# Nanobody recognition of a Streptomyces anti-sigma factor antagonist

The target was an anti-sigma factor antagonist from an unclassified Streptomyces.

Target sequence: MAKKETKGTDQAVQAGLLSVVTTVDAGIRVVSPTGEIDQQTSEPLRQALDATAPPGPRVVADMSGVSFMDSTGINILIAAHRDLAEAGGWLRLAAPTGPVLHTIRLVGIDTVIDCHDTLRQALNT

Starting nanobody, numbered sequentially: QVQLQESGGGLVQAGGSLRLSCVASGRSYSLIYAVWFRQAPGKERKFVAAIVGGVTLYAESVKGRFTISRDNAKNTVHLQMNSLKPEDTAVYYCHSVDFSIFEAYWGKGTQVTVSS

Structure prediction before any mutation:
Amino acid sequence: MAKKETKGTDQAVQAGLLSVVTTVDAGIRVVSPTGEIDQQTSEPLRQALDATAPPGPRVVADMSGVSFMDSTGINILIAAHRDLAEAGGWLRLAAPTGPVLHTIRLVGIDTVIDCHDTLRQALNT
Amino acid sequence: QVQLQESGGGLVQAGGSLRLSCVASGRSYSLIYAVWFRQAPGKERKFVAAIVGGVTLYAESVKGRFTISRDNAKNTVHLQMNSLKPEDTAVYYCHSVDFSIFEAYWGKGTQVTVSS
């Protein structure tokens, strides 16, 4: 039942060691997970990336707060990329760092999902 | 240590079909995550298709023509390639990652040549 006072629309959802904040920037949904993404923590992220969620299917996932991600996280990002594209939108990743950037590059997902070094770059592409 | 082996490449006329297979051997390792890449001579390696826990993704250039699938009983991943075009000519590589130890594996590749 926690609510967070922020500028504009801001929704926080938490499961275990992962909290997910969603904001809107000029019709783009900015989804900002913080913590670890794995099978037990991932449901709030899956819901936040849902292709039918408002305001529409253009989404940036701000990965700067993600400290760990396994195959569950990769699965979620791939499914979201596919579903958002089918809905006429897109998924972009912003600012992955440390082990998460290593995982993205190891898997090669950056060859199929646009990845940007910063949130600003992902929003202005 | 895990080794990936691709098979099923060859020479085919445009409009034809090929089915590629990727099998993991060495230590026990499940191909739950698999990606096909391809590389034409002098070009960068490009994404073709992925399967991750049953979720599939395709490059736009192959969507509707290629199908990736996994045979759990045989620990094998397949790429069914239909309606082949000369621009599909490349070496096709199987790629996988073992997330328990964060190790990446690449096959040696299988040549696909599509003649006009």

All structures and changes in binding described here were predicted by computation, not measured.

## Design 1: F102M and A104G

The starting nanobody was the first baseline. In its CDR3, Phe102 rested against target Phe68, and Ala104 against target Leu106. The complex bearing F102M and A104G was predicted to be much tighter, and this design became the baseline.

Met102 kept the contact with Phe68 and also reached target Thr103, while Gly104 only grazed Leu106. A flexible methionine may fit this surface better than a rigid ring, and glycine may let the loop settle closer, but the two contributions could not be separated.

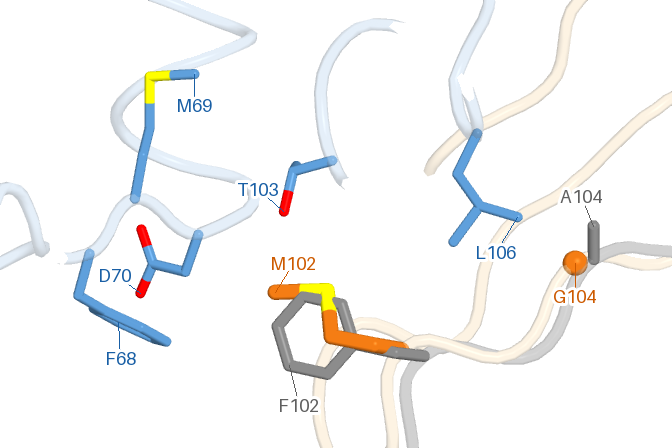
F102M and A104G near target Phe68, Thr103 and Leu106, with old side chains in gray, new ones in orange and target residues in blue. These views use one predicted model apiece and draw its polar contacts as dashes; the text follows the consensus of the predictions, so the two can differ.

## Design 2: G104S

Binder Gly104 lay at the edge of target Leu106. G104S likely made the nanobody a looser binder than the baseline, and it was dropped.

Ser104 made fuller contact with Leu106, but binder Met102 lost target Thr103. Even a small side chain here may displace the loop, and a hydroxyl is a poor partner for leucine.

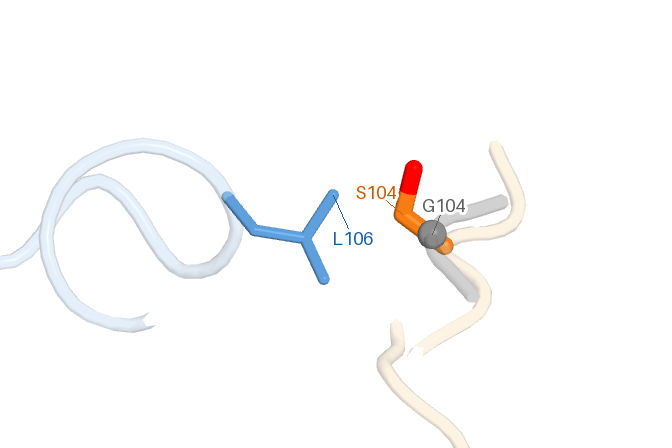
G104S beside target Leu106.

## Design 3: G54D

Gly54, in the binder's CDR2, had no persistent contact with the target. In terms of predicted binding, G54D was an improvement, and it joined the baseline.

Asp54 only brushed target Asn75. A carboxylate can suit a polar rim or stabilize a turn, but so slight a contact did not establish the cause of the gain.

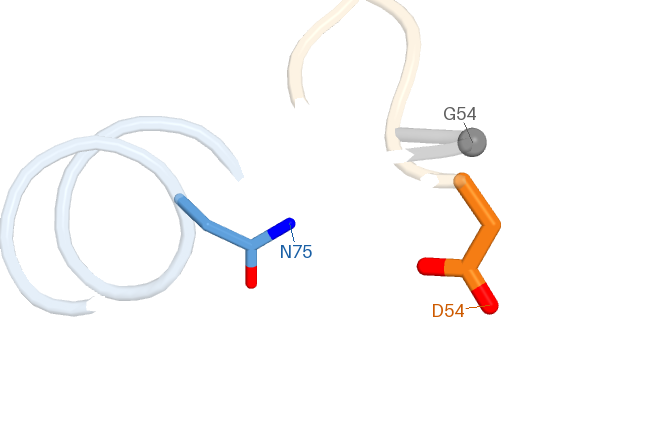
G54D near target Asn75.

## Design 4: I32N

Ile32, in the binder's CDR1, made no lasting contact with the target. The complex bearing I32N was likely about as tight as the baseline, which was retained.

Asn32 also stayed clear of the target, probably explaining why a polar side chain could replace a hydrophobic one with so little effect.

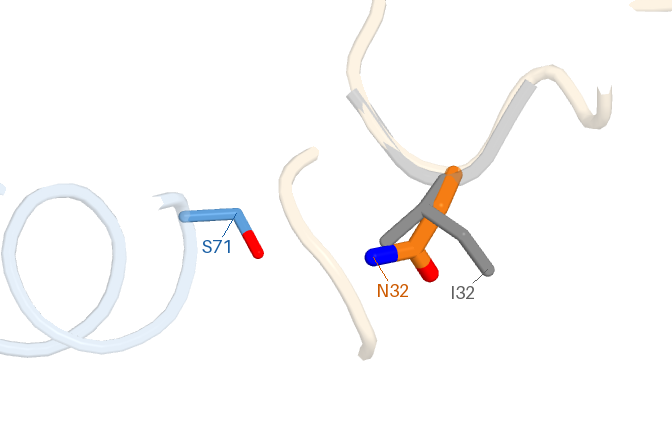
I32N with target Ser71 nearby.

## Design 5: G53D and V97L

Binder Gly53 in CDR2 grazed target Asn75, while Val97 in CDR3 lay against target Leu106 and Val107. Together, G53D and V97L were predicted to make the nanobody a much looser binder, and neither was kept.

Asp53 still only skimmed Asn75. Leu97 held Leu106 but lost Val107, and binder Leu57 lost contact with target Arg82. The longer leucine may have fitted poorly where valine spanned both neighbors, although replacing the glycine could also have strained CDR2.

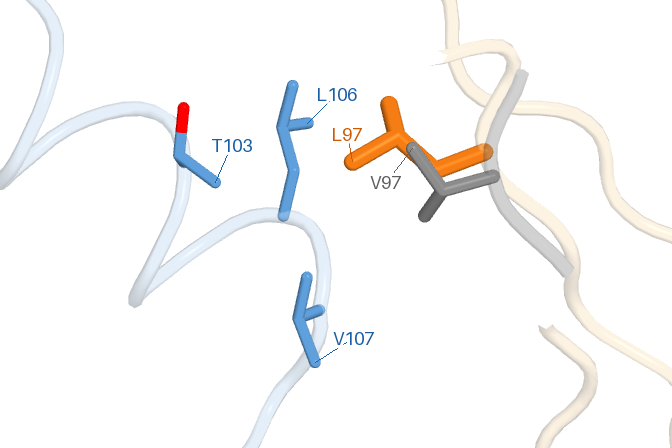
V97L among target Thr103, Leu106 and Val107.

## Design 6: Y33W and G104A

Tyr33, in the binder's CDR1, touched target Ile74 and Val107 and hydrogen-bonded to the Val107 backbone. Binder Gly104 grazed target Leu106. In terms of predicted binding, Y33W with G104A was a large step backward, and the baseline stood.

Trp33 made no stable contact, while Ala104 and binder Met102 both met Leu106. In CDR2, Val52 lost target Ile74, Val55 lost target Asn75, and Thr56 lost its backbone hydrogen bond to target Arg82. The bulky indole may have shifted the binder, though the alanine could have shared the blame.

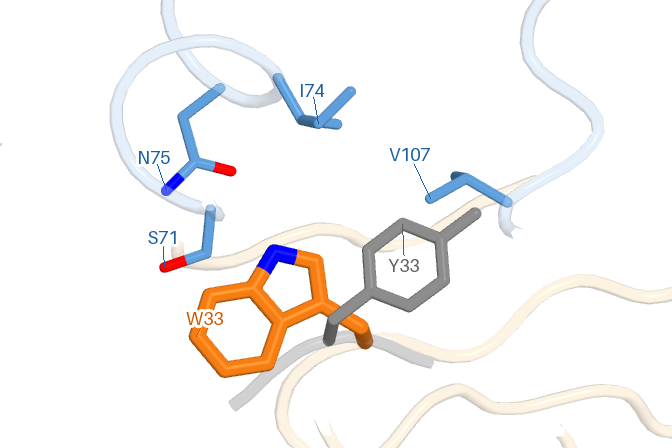
Y33W near target Ser71, Ile74, Asn75 and Val107.

## Design 7: S28N

Ser28, in the binder's CDR1, had no regular partner on the target. The complex bearing S28N was predicted to be essentially as tight as the baseline, and the mutation was not carried forward.

Asn28 likewise remained outside the interface, where exchanging small polar residues would be expected to matter little.

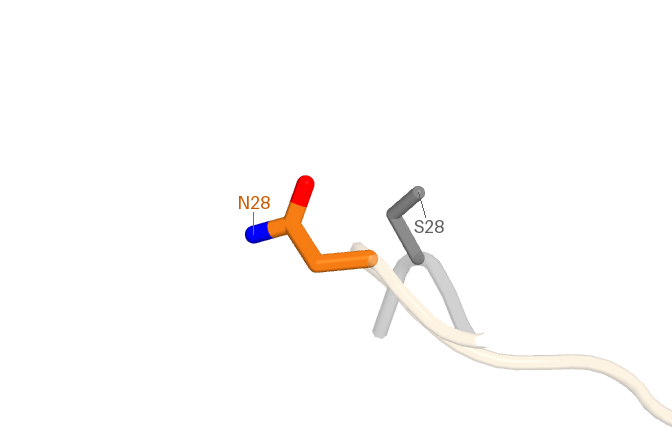
S28N, with no target residue close enough to be drawn.

## Design 8: V35E

Val35, at the end of the binder's CDR1, lightly touched target Val107. V35E likely made the nanobody a far looser binder, and it was discarded.

Glu35 remained at the margin of Val107. Binder His95 gained contact with that residue, but Val52 lost target Ile74 and Met102 lost target Thr103. Placing a charge beside a hydrophobic patch probably cost hydration and disturbed the neighboring loops.

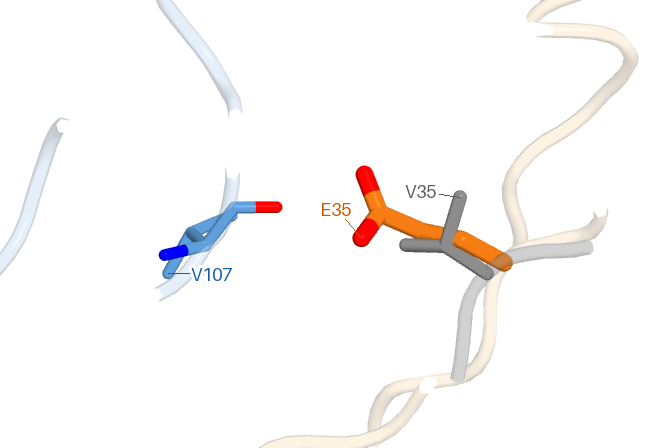
V35E beside target Val107.

## Design 9: H95I

His95, in the binder's CDR3, hydrogen-bonded to the backbone of target Leu106. In terms of predicted binding, H95I was a major setback, leaving the baseline unchanged.

The mutant could not be placed reliably on the target, so its contacts were unknown. Isoleucine cannot form a side-chain hydrogen bond, and its failure suggested that the histidine served as a polar anchor.

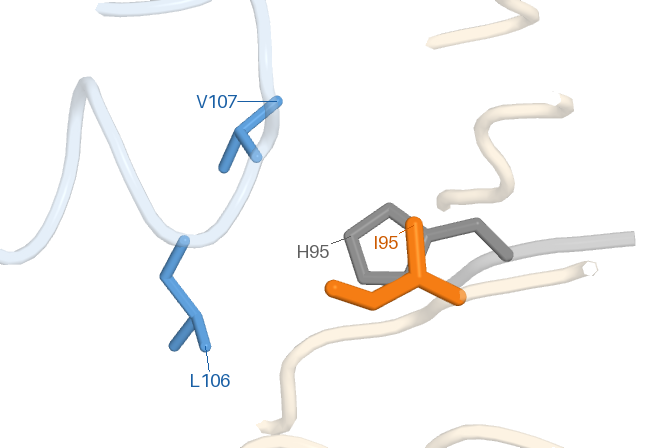
H95I with target Leu106 and Val107.

## Design 10: T56P and M102N

Binder Thr56 in CDR2 hydrogen-bonded through its backbone to target Arg82, and Met102 touched target Phe68 and Thr103. The complex bearing T56P and M102N was predicted to be much looser than the baseline, and both were dropped.

No dependable binding arrangement emerged. Proline restricts the backbone and lacks an amide hydrogen, while the short, polar asparagine is a poor substitute for methionine against an aromatic ring. Either could have caused the loss.

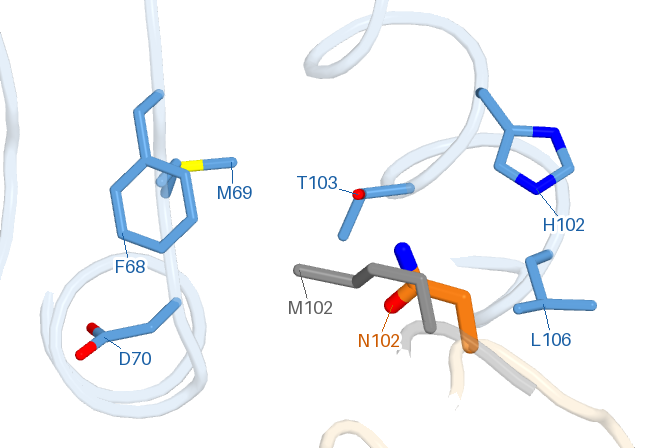
M102N near target Phe68, His102, Thr103 and Leu106.

## Design 11: Y33A, T56I and G104R

Binder Tyr33 touched target Ile74 and Val107, hydrogen-bonding to the latter's backbone. Thr56 bonded through its own backbone to target Arg82, and Gly104 skimmed target Leu106. Y33A, T56I and G104R together likely made the nanobody a much looser binder, so the baseline remained.

Ala33 lost the tyrosine's contacts, whereas Ile56 kept the bond to Arg82, which needed no particular side chain. Arg104 and binder Met102 met Leu106, and binder Phe99 reached target Thr103. These additions apparently did not offset the space left unfilled at position 33 or the bulk and charge at 104, though no mutation was isolated.

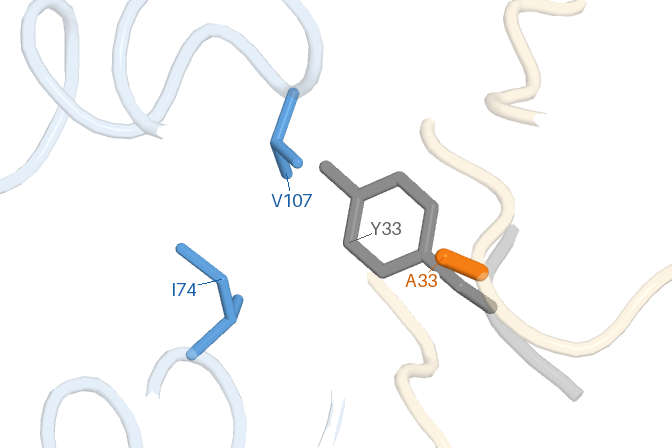
Y33A near target Ile74 and Val107.

## Design 12: F99P

Phe99, in the binder's CDR3, nestled against target Asp70, Ser71, Ile74 and Val107. In terms of predicted binding, F99P was a severe loss, and it was not adopted.

The modelled complex was too uncertain to assign contacts. Proline removed a broad aromatic surface and constrained the loop, and both changes probably mattered.

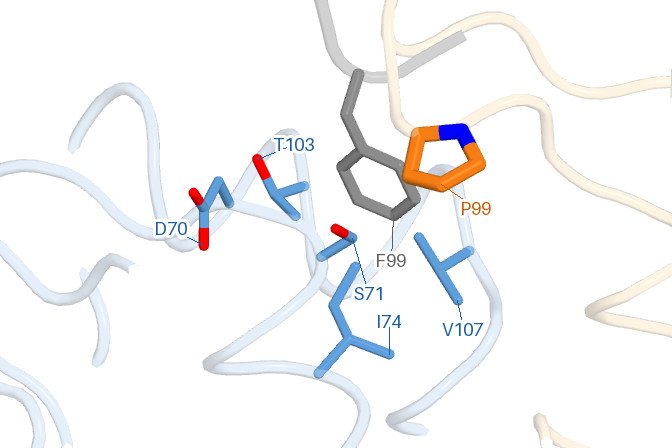
F99P with target Asp70, Ser71, Ile74 and Val107.

## Design 13: D54L and F99Y

Binder Asp54 brushed target Asn75, and Phe99 lay among target Asp70, Ser71, Ile74 and Val107. The complex bearing D54L and F99Y was likely far looser than the baseline, which was kept.

Again the binder's position could not be determined with confidence. The site around Phe99 may have had no room for a hydroxyl, but the simultaneous loss of the favorable aspartate left that explanation tentative.

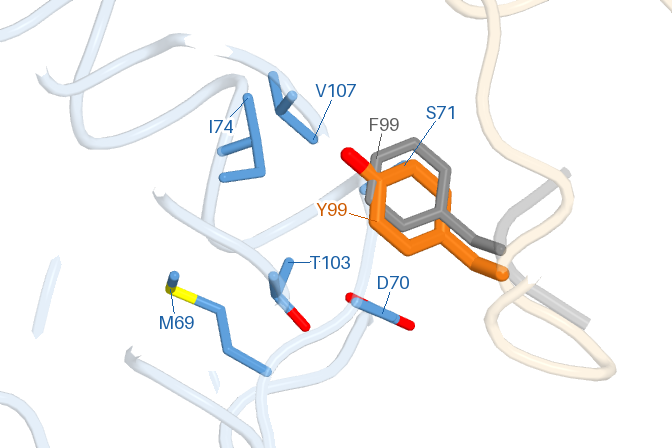
F99Y with target Asp70, Ser71, Ile74 and Val107.

## Design 14: D54S, M102F and G104A

Binder Asp54 grazed target Asn75, Met102 touched target Phe68 and Thr103, and Gly104 skimmed target Leu106. D54S, M102F and G104A were predicted to make the nanobody a much looser binder, and none was retained.

Ser54 had no consistent contact, Phe102 touched Phe68 without reaching Thr103, and Ala104 rested on Leu106. Binder Val52 also lost target Ile74. Restoring the original CDR3 presumably undid the gain of Design 1, and losing the aspartate may have added to the cost.

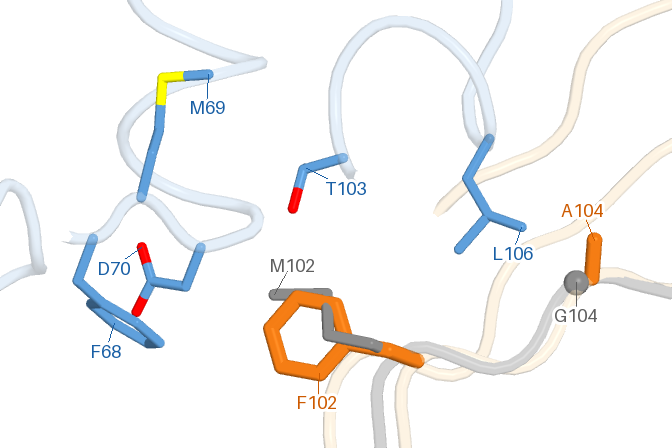
M102F and G104A near target Phe68, Thr103 and Leu106.

## Design 15: I32N, Y33D and V52F

Binder Ile32 stood clear of the target, while Tyr33 touched target Ile74 and Val107 and hydrogen-bonded to the Val107 backbone. Val52 in CDR2 touched target Ile74 and Asn75, with a backbone hydrogen bond to Asn75. In terms of predicted binding, I32N, Y33D and V52F together improved on the baseline and were carried forward.

Asn32 made no stable contact, and Asp33 only brushed target Ser71. Phe52 preserved the valine's interactions and extended to target Ile78 and Val107, while binder Phe99 gained target Thr103. The new ring plausibly took over the hydrophobic surface vacated by the tyrosine, a compensation absent with Y33W and Y33A. I32N alone had been neutral, but the contributions of the other two mutations were not separated.

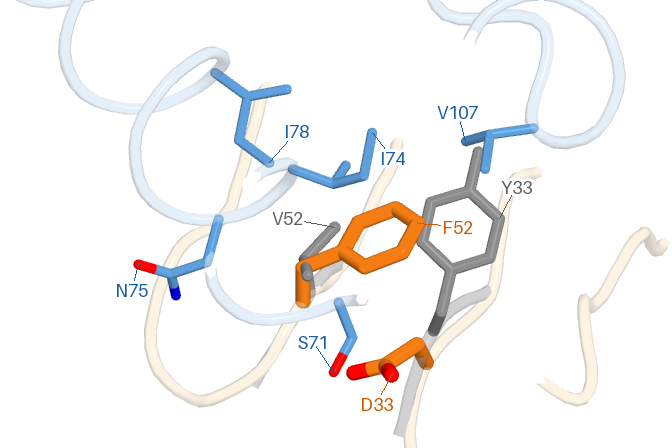
V52F and Y33D near target Ser71, Ile74, Asn75, Ile78 and Val107.

## What the predictions favor

Design 15 was the best overall, carrying I32N, Y33D, V52F, G54D, F102M and A104G. Its interface was modelled with confidence, and it was predicted to bind far better than the starting nanobody.

Final sequence: QVQLQESGGGLVQAGGSLRLSCVASGRSYSLNDAVWFRQAPGKERKFVAAIFGDVTLYAESVKGRFTISRDNAKNTVHLQMNSLKPEDTAVYYCHSVDFSIMEGYWGKGTQVTVSS

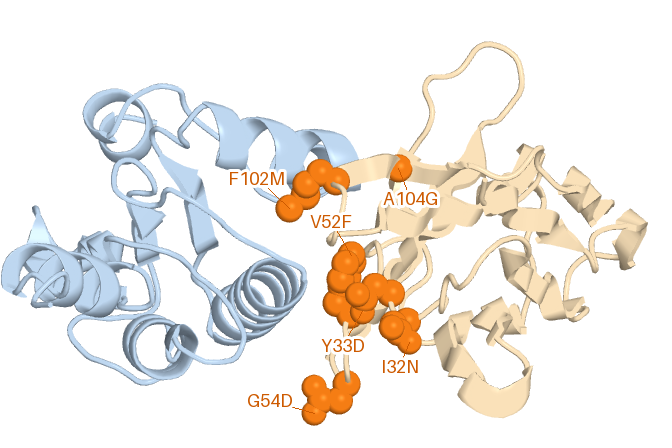
The final complex, with the target in pale blue, the binder in pale orange and side chains that differ from the start as orange spheres.

The predictions favored close hydrophobic coverage of the target's helical surface around Ile74, Ile78, Leu106 and Val107. On the binder, this came from Phe99, compact Val97 and an aromatic ring supplied by either Tyr33 or, in the best design, Phe52 alongside Asp33. Flexible Met102, paired with Gly104, bridged target Phe68 and Thr103. Binder Phe47, Val55 and Leu57 extended the coverage toward target Ala79, His81 and Val112, but were never varied.

Hydrogen bonds appeared to secure this fit, linking binder His95 to the backbone of target Leu106, and the binder backbone at 52 and 56 to target Asn75 and Arg82. Aspartate was favored over glycine at binder position 54, while positions 28 and 32 tolerated asparagine.

The predictions argued against a negative charge at binder position 35, loss of the hydrogen-bonding side chain at 95, proline at 99 and serine at 104. Other side chains at 104, aspartate at 53, proline at 56, leucine at 97, tyrosine at 99, asparagine at 102, and tryptophan or alanine at 33 fared poorly in combinations, so the case against each was less certain.